The target is an anti-sigma factor antagonist from Chlamydiota, possibly a single domain of the full protein.

Target sequence: MELREEKSGKAVIFFLKGRLDSTSSPEVEKRILEVIGEAIKHILLDFSALDYISSAGIRILVHCHKELEKKGGEIFLVSVPKPIENVLYITGFLPYFKIFEGKTQALEALSS

The binder is a nanobody, starting from: EVQLVESGGGLVQAGGSLRLSCVASGITDDDDIMAWYRQPPGNERDWVATILDEVTNYADSVKGRFTVSRDNAKNTLYLQMNSLEPEDTATYYCWDFENEIWGQGTLVTVSS

Structure prediction before any mutation:
Amino acid sequence: MELREEKSGKAVIFFLKGRLDSTSSPEVEKRILEVIGEAIKHILLDFSALDYISSAGIRILVHCHKELEKKGGEIFLVSVPKPIENVLYITGFLPYFKIFEGKTQALEALSS
Amino acid sequence: EVQLVESGGGLVQAGGSLRLSCVASGITDDDDIMAWYRQPPGNERDWVATILDEVTNYADSVKGRFTVSRDNAKNTLYLQMNSLEPEDTATYYCWDFENEIWGQGTLVTVSS
Repeated sequence: MELREEKSGKAVIFFLKGRLDSTSSPEVEKRILEVIGEAIKHILLDFSALDYISSAGIRILVHCHKELEKKGGEIFLVSVPKPIENVLYITGFLPYFKIFEGKTQALEALSS
Repeated sequence: EVQLVESGGGLVQAGGSLRLSCVASGITDDDDIMAWYRQPPGNERDWVATILDEVTNYADSVKGRFTVSRDNAKNTLYLQMNSLEPEDTATYYCWDFENEIWGQGTLVTVSS
């Protein structure tokens, strides 16, 4: 798992590469929660290079989403590959997240 | 080997309540996603509710009437169904994401 972050205006974008599973999820969760603790309210998760997501991966996304909501913020998922989208769908978590085709669309939604 | 066994189905009048149970045998992961699906007679299986840790999500048709919960000490998933309608008539299935297994189903019949 490779995790890169980038600041874009009032948002932080995380780029996930590889597998979001029980091994990688704790570090990813820690980094996202640290950004939430720095009063960032808008987080984009770019899934374009994400190959796999497990129950542990979905759990940390849900947890981070709930923590950000408590602070009036929101997590957007960006560029979700079809296999990953299907996992979110069959687990019933697809409607839980706002999903955008690319970061441009997601950033525009924040400006609205 | 993990197995899922549903119980608690039966015949109930409209407006009534039922509580379904799904007991998992074998070694399960407490972090796992579990869900309830239902298959109305002659129709496809439809997603009903999902639980991951304390987070729950519901199909629009059952929101406010059904509650999913889990007792990890008993390896048991529950579905509390209130204000039942004839359209809730179906075979209800328990599903485990990580193990990709279904239970045998329990029939719920709601009479008008």

The site is a largely helical patch, where target Ile58, Val62, Val87, Ile90 and Phe93 offer hydrophobic surface beside Ser55, Arg59 and Thr91. Numbering runs sequentially along each chain, without an antibody scheme.

All structures here are modelled, so every binding effect is a prediction rather than a measurement. Each mutant carries replacements in the parent sequence, the best binder so far, and they are kept only if it fares better.

Problem. Say what p.Leu52Trp, p.Asp53Gln and p.Trp95Phe do to the predicted interaction.

Solution. They loosen it. In CDR2, binder Trp52 keeps target Arg59 and Phe93 but loses Ile58, while Gln53 gives up a marginal contact with Arg59. In CDR3, the smaller Phe95 loses target Ile90 and Thr91. The binder shifts, breaking hydrogen bonds from its Tyr37 and Thr50 to the target backbone and forming others.

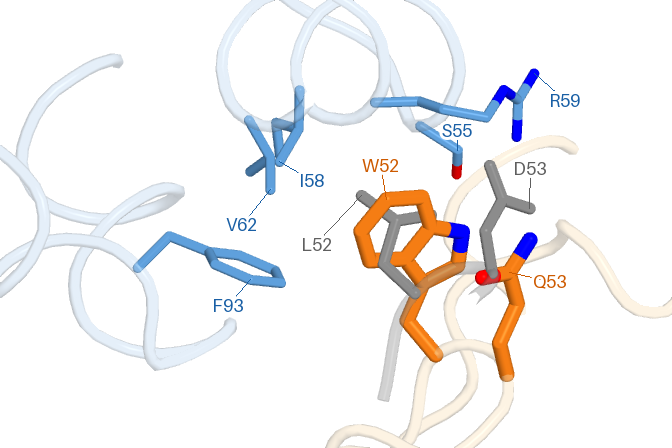
p.Leu52Trp and p.Asp53Gln near target Ile58, Arg59 and Phe93, with old side chains gray, new ones orange and target residues blue. Only one of the repeated predictions is pictured each time, with dashes for its possible hydrogen bonds; the text counts only contacts that most of the models share.

Problem. Is the mutant with p.Ile33Val, p.Thr50Ser and p.Phe97Val predicted to bind more strongly?

Solution. No, it appears to bind more weakly. No reliable placement emerges. In the parent, binder Ile33 (CDR1), Thr50 (CDR2) and Phe97 (CDR3) all rest against target Thr91, so shrinking them together may hollow out the interface.

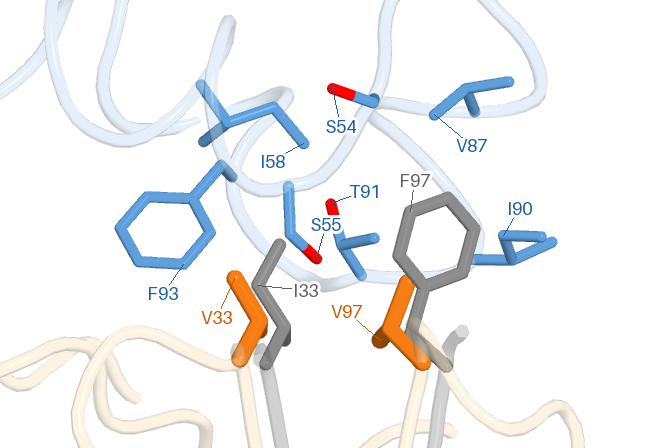
p.Ile33Val and p.Phe97Val near target Ser55, Ile58, Val87 and Thr91.

Problem. Do p.Ile33Ser and p.Phe97Met undermine the parent's predicted binding?

Solution. Yes, they undermine it. The mutant's position is uncertain. Small, polar serine probably cannot cover target Ile58 and Phe93 as isoleucine does, though flexible methionine beside target Val87 may also contribute.

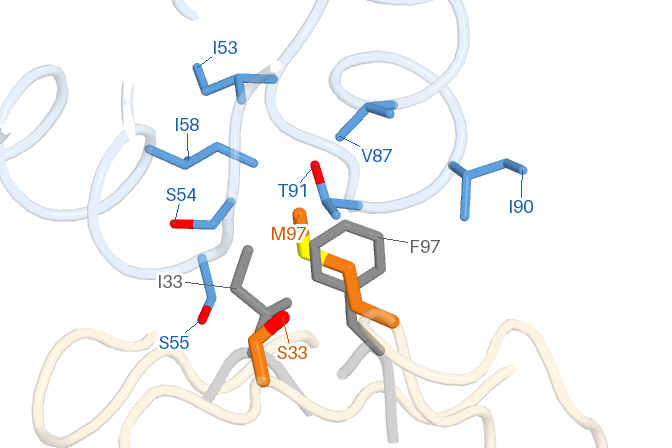
p.Ile33Ser and p.Phe97Met near target Ser55, Ile58 and Val87.

Problem. Comment on whether p.Leu52Tyr with p.Asp53Gly favours or disfavours predicted binding.

Solution. The pair strongly disfavours it. No dependable complex is modelled. Tyrosine, like tryptophan, may be too bulky for the space binder Leu52 fills among target Ile58, Arg59 and Phe93, and glycine may slacken the loop.

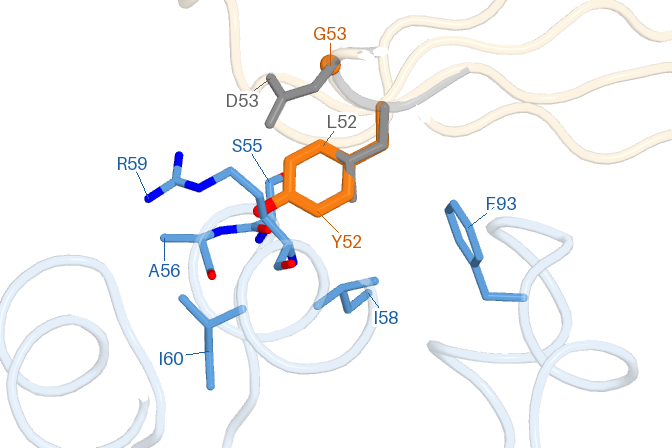
p.Leu52Tyr and p.Asp53Gly near target Ile58, Arg59 and Phe93, with the mutant laid onto the parent's pose.

Problem. Are p.Leu52Gly, p.Asn57His and p.Glu98Ala expected to hurt binding?

Solution. Yes, badly. The mutant finds no convincing position. Binder Leu52's hydrophobic side chain disappears, along with the Asn57 amide that hydrogen-bonds to target Gly92's backbone and the Glu98 carboxylate that engages target Ser55. Any of these losses could matter.

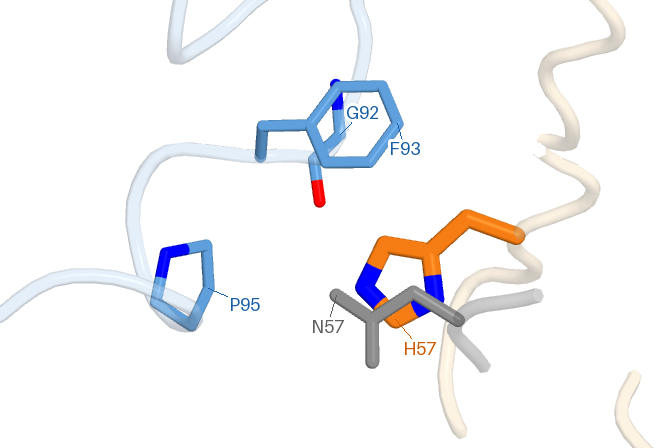
p.Asn57His near target Gly92 and Phe93.

Problem. Is the mutant with p.Leu52Val, p.Phe97Leu and p.Glu98Asp a predicted improvement on the parent?

Solution. Yes, and it becomes the parent sequence. Binder Val52 keeps target Arg59 and Phe93, though not Ile58. Leu97 matches phenylalanine's contacts, and Asp98 still hydrogen-bonds to target Ser55's side chain and backbone. Shorter side chains may let the loops settle closer: binder Asp31 gains a backbone hydrogen bond to target Arg59, and binder Glu54 a salt bridge to target Lys66.

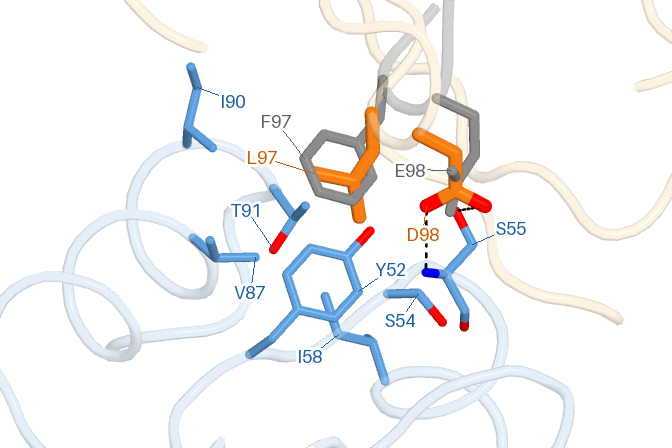
p.Phe97Leu and p.Glu98Asp near target Ser55, Val87 and Thr91.

Problem. Say what p.Asp30Gly and p.Asp31Tyr do to the predicted interaction.

Solution. They loosen it greatly. Binder position 30, in CDR1, makes no lasting contact either way. Tyr31 loses aspartate's salt bridge and backbone hydrogen bond to target Arg59, and binder Ile33 loses its backbone bond to target Ser55. Removing negative charge near the arginine is a plausible cause.

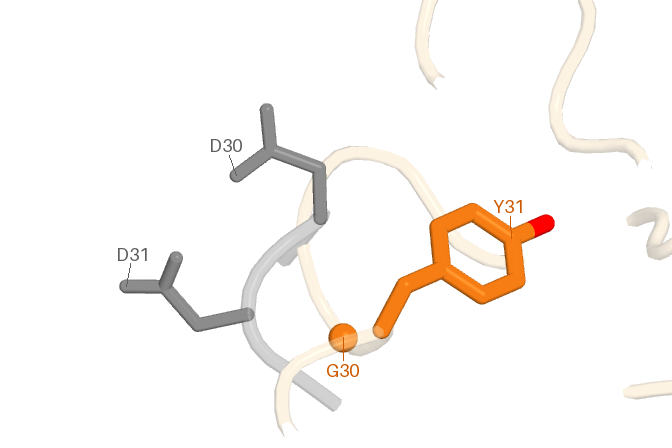
p.Asp30Gly and p.Asp31Tyr, with the parent laid onto the new pose and no target residue close enough to draw.

Problem. Is the mutant with p.Asp32Ser and p.Val55Ile predicted to bind more strongly?

Solution. Yes, it appears to, and both replacements carry forward. Binder position 32 remains peripheral. In CDR2, binder Ile55 keeps target Val62 and trades Tyr96 for Lys66. Its extra carbon may suit this surface, although binder Glu54's salt bridge is lost.

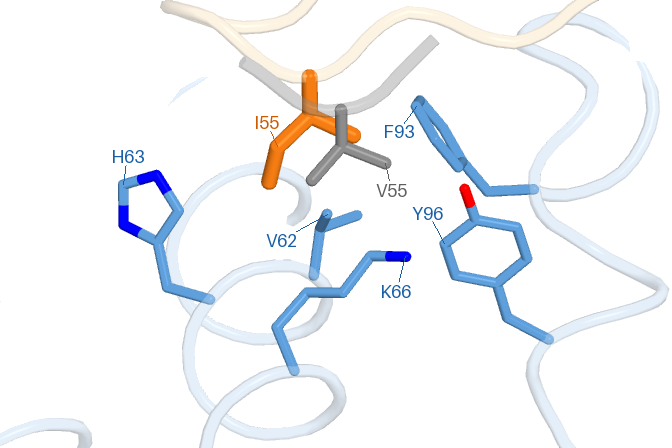
p.Val55Ile near target Val62, Lys66 and Tyr96.

Problem. Do p.Ile33Trp and p.Asp53Ser undermine the parent's predicted binding?

Solution. Yes, severely. The model cannot place this mutant reliably. Tryptophan probably crowds target Ser55 and Ile58, and serine cannot keep the salt bridge that binder Asp53 now makes with target Arg59.

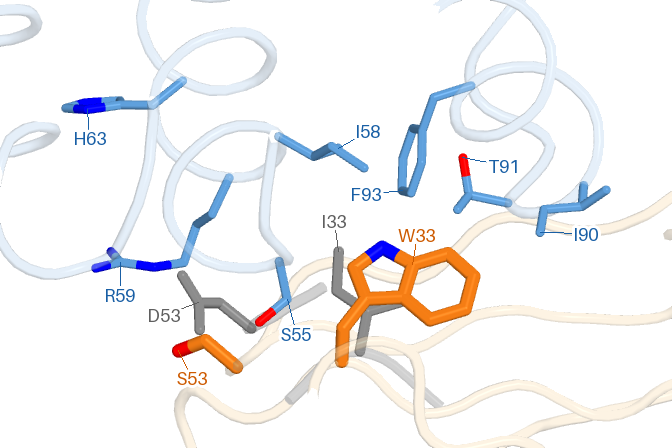
p.Ile33Trp and p.Asp53Ser near target Ser55, Ile58 and Arg59.

Problem. Comment on whether p.Asp53Ile with p.Asp98Glu favours or disfavours predicted binding.

Solution. The pair strongly disfavours it. Binder Ile53 lies against target Ser55 and Arg59 but has no charge for a salt bridge. Glu98 loses its hold on Ser55. Glutamate reached that serine in the starting design, so its fit apparently depends on the surrounding residues.

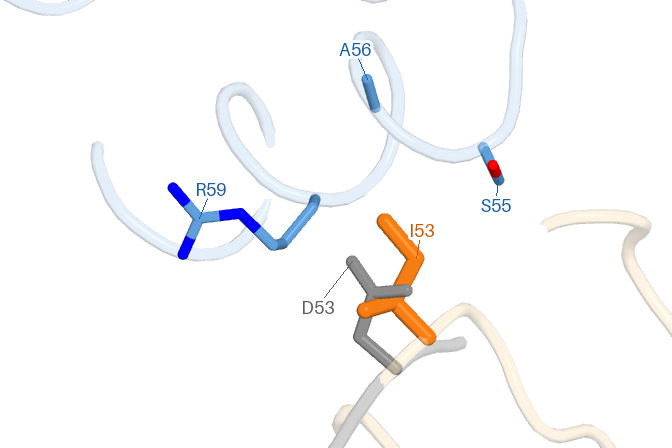
p.Asp53Ile near target Ser55 and Arg59, with the parent laid onto the new pose.

Problem. Are p.Val52Ala and p.Leu97Gly expected to hurt binding?

Solution. Yes, considerably. Binder Gly97 loses target Ser55 and Val87, and Ala52 moves from target Arg59 and Phe93 to Ser55 and Ile58. The binder shifts and its Asp31 finds new hydrogen bonds, which seemingly cannot make up for the missing hydrophobic bulk.

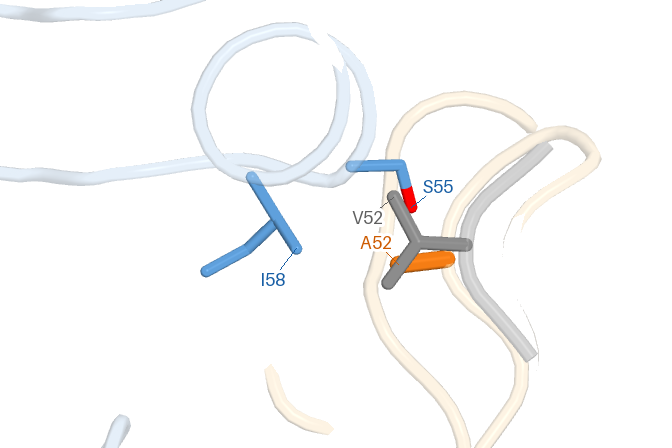
p.Val52Ala near target Ser55 and Ile58, with the parent laid onto the new pose.

Problem. Is the mutant with p.Asp53Gln, p.Thr56Glu and p.Leu97Phe a predicted improvement?

Solution. No, a large step backward. Binder Phe97 touches more of the target, adding Ser54, Ile58 and Thr91, so its contacts do not explain the result. Gln53 swaps the salt bridge to target Arg59 for a hydrogen bond, and binder Asp31 loses its backbone bond to that arginine. Binder position 56 still only grazes target Tyr96.

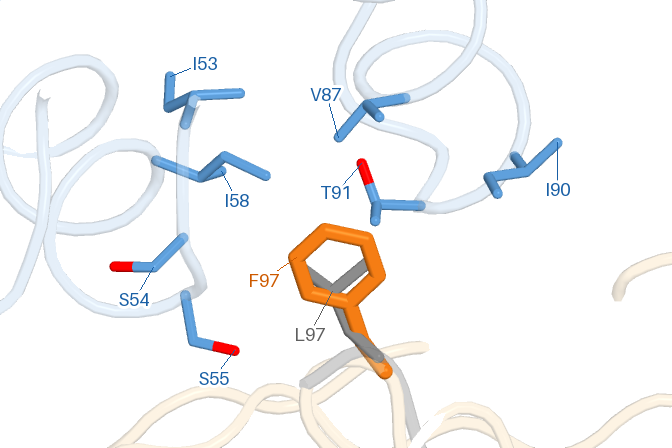
p.Leu97Phe near target Ser55, Ile58, Val87 and Thr91.

Problem. Say what p.Ser32Pro and p.Thr50Val do to the predicted interaction.

Solution. They loosen it sharply. Valine has threonine's shape without its hydroxyl, so binder Val50 keeps target Phe93 but loses the hydrogen bond to Thr91's backbone. Binder Asn57 also leaves Phe93. Pro32 scarcely meets the target but may distort CDR1.

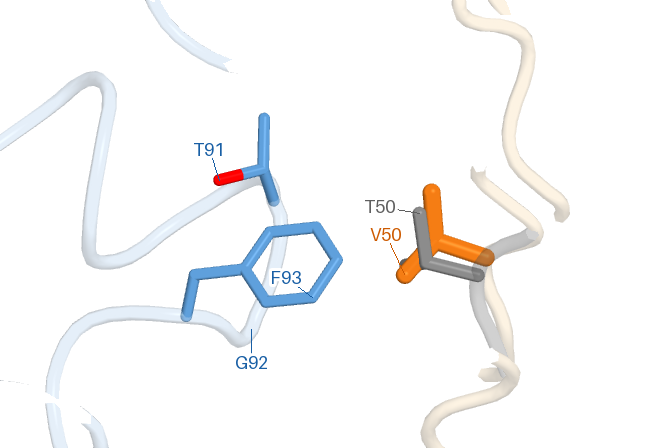
p.Thr50Val near target Thr91, Gly92 and Phe93.

Problem. Is the mutant with p.Ser32Lys and p.Leu97Gly predicted to bind more strongly?

Solution. No, it appears to bind far more weakly. Binder Lys32 only brushes target Ser55, while Gly97 again loses Ser55 and Val87. Binder Asp98 also fits less closely against Ser55, suggesting that leucine helps brace CDR3.

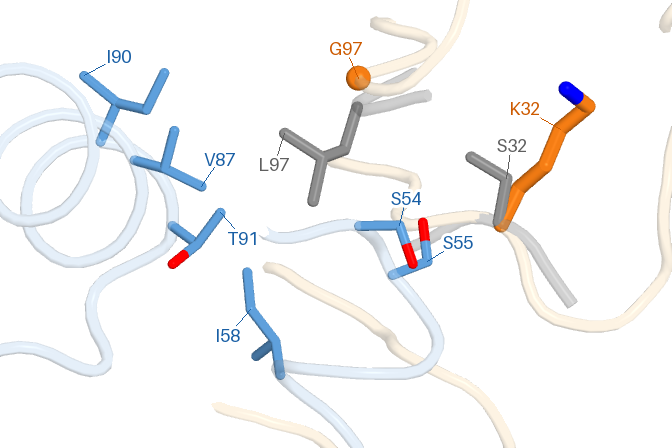
p.Ser32Lys and p.Leu97Gly near target Ser55 and Val87.

Problem. Do p.Ile33Leu and p.Glu100Asn undermine the parent's predicted binding?

Solution. No, they build on it, and both are kept. Binder Leu33 preserves the contacts with target Ser55 and Ile58 and adds Thr91, perhaps because its branching fits better. Binder position 100, in CDR3, stays clear of the target. Binder Ile55 trades target Lys66 for Phe93, and Asn57 gains a hydrogen bond to target Tyr96. Binder Asp53's salt bridge and Asp31's backbone bond to target Arg59 vanish, so neither seems essential.

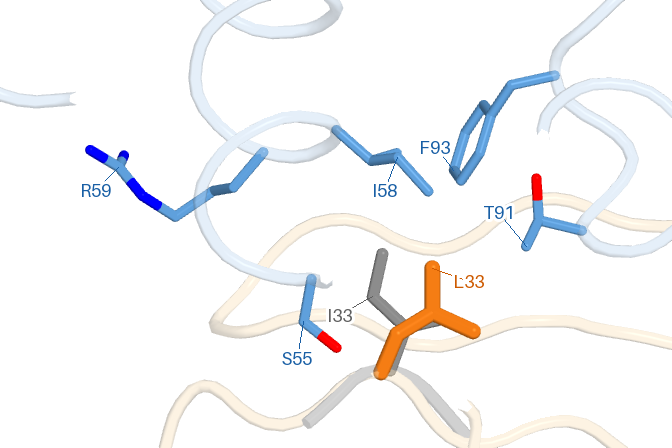
p.Ile33Leu near target Ser55, Ile58 and Thr91.

Problem. Comment on whether p.Leu33Pro, p.Thr56Ser and p.Trp95Phe favour or disfavour predicted binding.

Solution. Together they strongly disfavour it. No trustworthy arrangement emerges. Proline may bend the stretch of binder backbone that bonds to target Ser55, and phenylalanine offers less surface to target Ile90 and Thr91. Binder Thr56 is marginal in the parent.

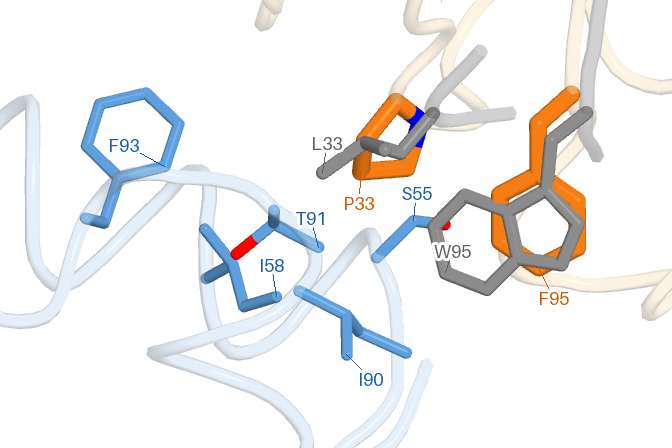
p.Leu33Pro and p.Trp95Phe near target Ser55, Ile90 and Thr91.

Problem. Are p.Leu33Gln, p.Leu97Pro and p.Asp98Asn expected to hurt binding?

Solution. Yes, greatly. The binding geometry is unresolved. Glutamine brings polarity toward target Ile58, proline constrains CDR3 beside target Val87, and asparagine removes the charge at target Ser55. Their effects cannot be separated.

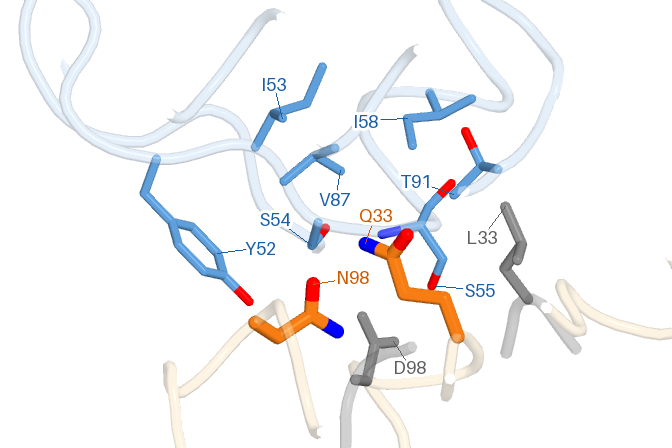
p.Leu33Gln and p.Asp98Asn near target Ser55, Ile58 and Thr91.

The best design overall is the mutant that introduces p.Ile33Leu and p.Glu100Asn. It has a confidently modelled interface and is predicted to bind far better than the start.

Final sequence: EVQLVESGGGLVQAGGSLRLSCVASGITDDDSLMAWYRQPPGNERDWVATIVDEITNYADSVKGRFTVSRDNAKNTLYLQMNSLEPEDTATYYCWDLDNNIWGQGTLVTVSS

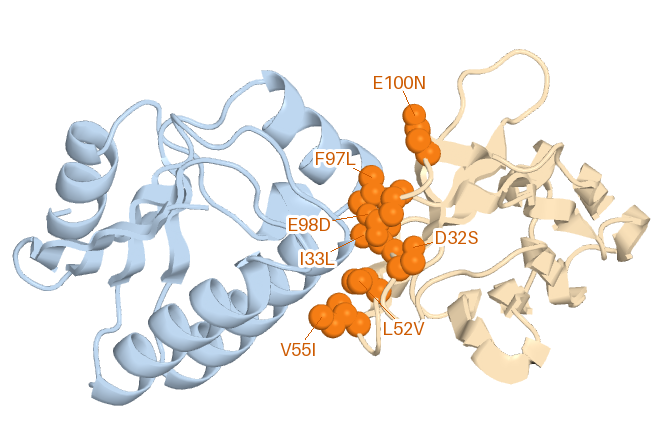
The final complex, with the target pale blue, the binder pale orange and side chains that differ from the start as orange spheres.

Because replacements come in groups, preferences at single positions are inferences. The predictions favour medium-sized aliphatic side chains on the binder: Leu33 against target Ile58 and Thr91, Val52 and Ile55 around target Phe93, and Leu97 on target Val87. Binder Trp95 supplies a broad ring for target Ile90 and Thr91.

They also favour well-placed polar groups. Binder Tyr37, Thr50 and Asn57 hydrogen-bond to the target backbone at Ile90, Thr91 and Gly92, respectively, and binder Asp98 holds target Ser55. Aspartates at binder positions 31 and 53 appear worth keeping, even though target Arg59 makes no steady salt bridge in the final model.

In the binder, the predictions argue against aromatic rings at 33 or 52, polar residues at 33, glycine at 52 or 97, proline in the contacting loops, a smaller ring at 95 and losing the hydroxyl at 50.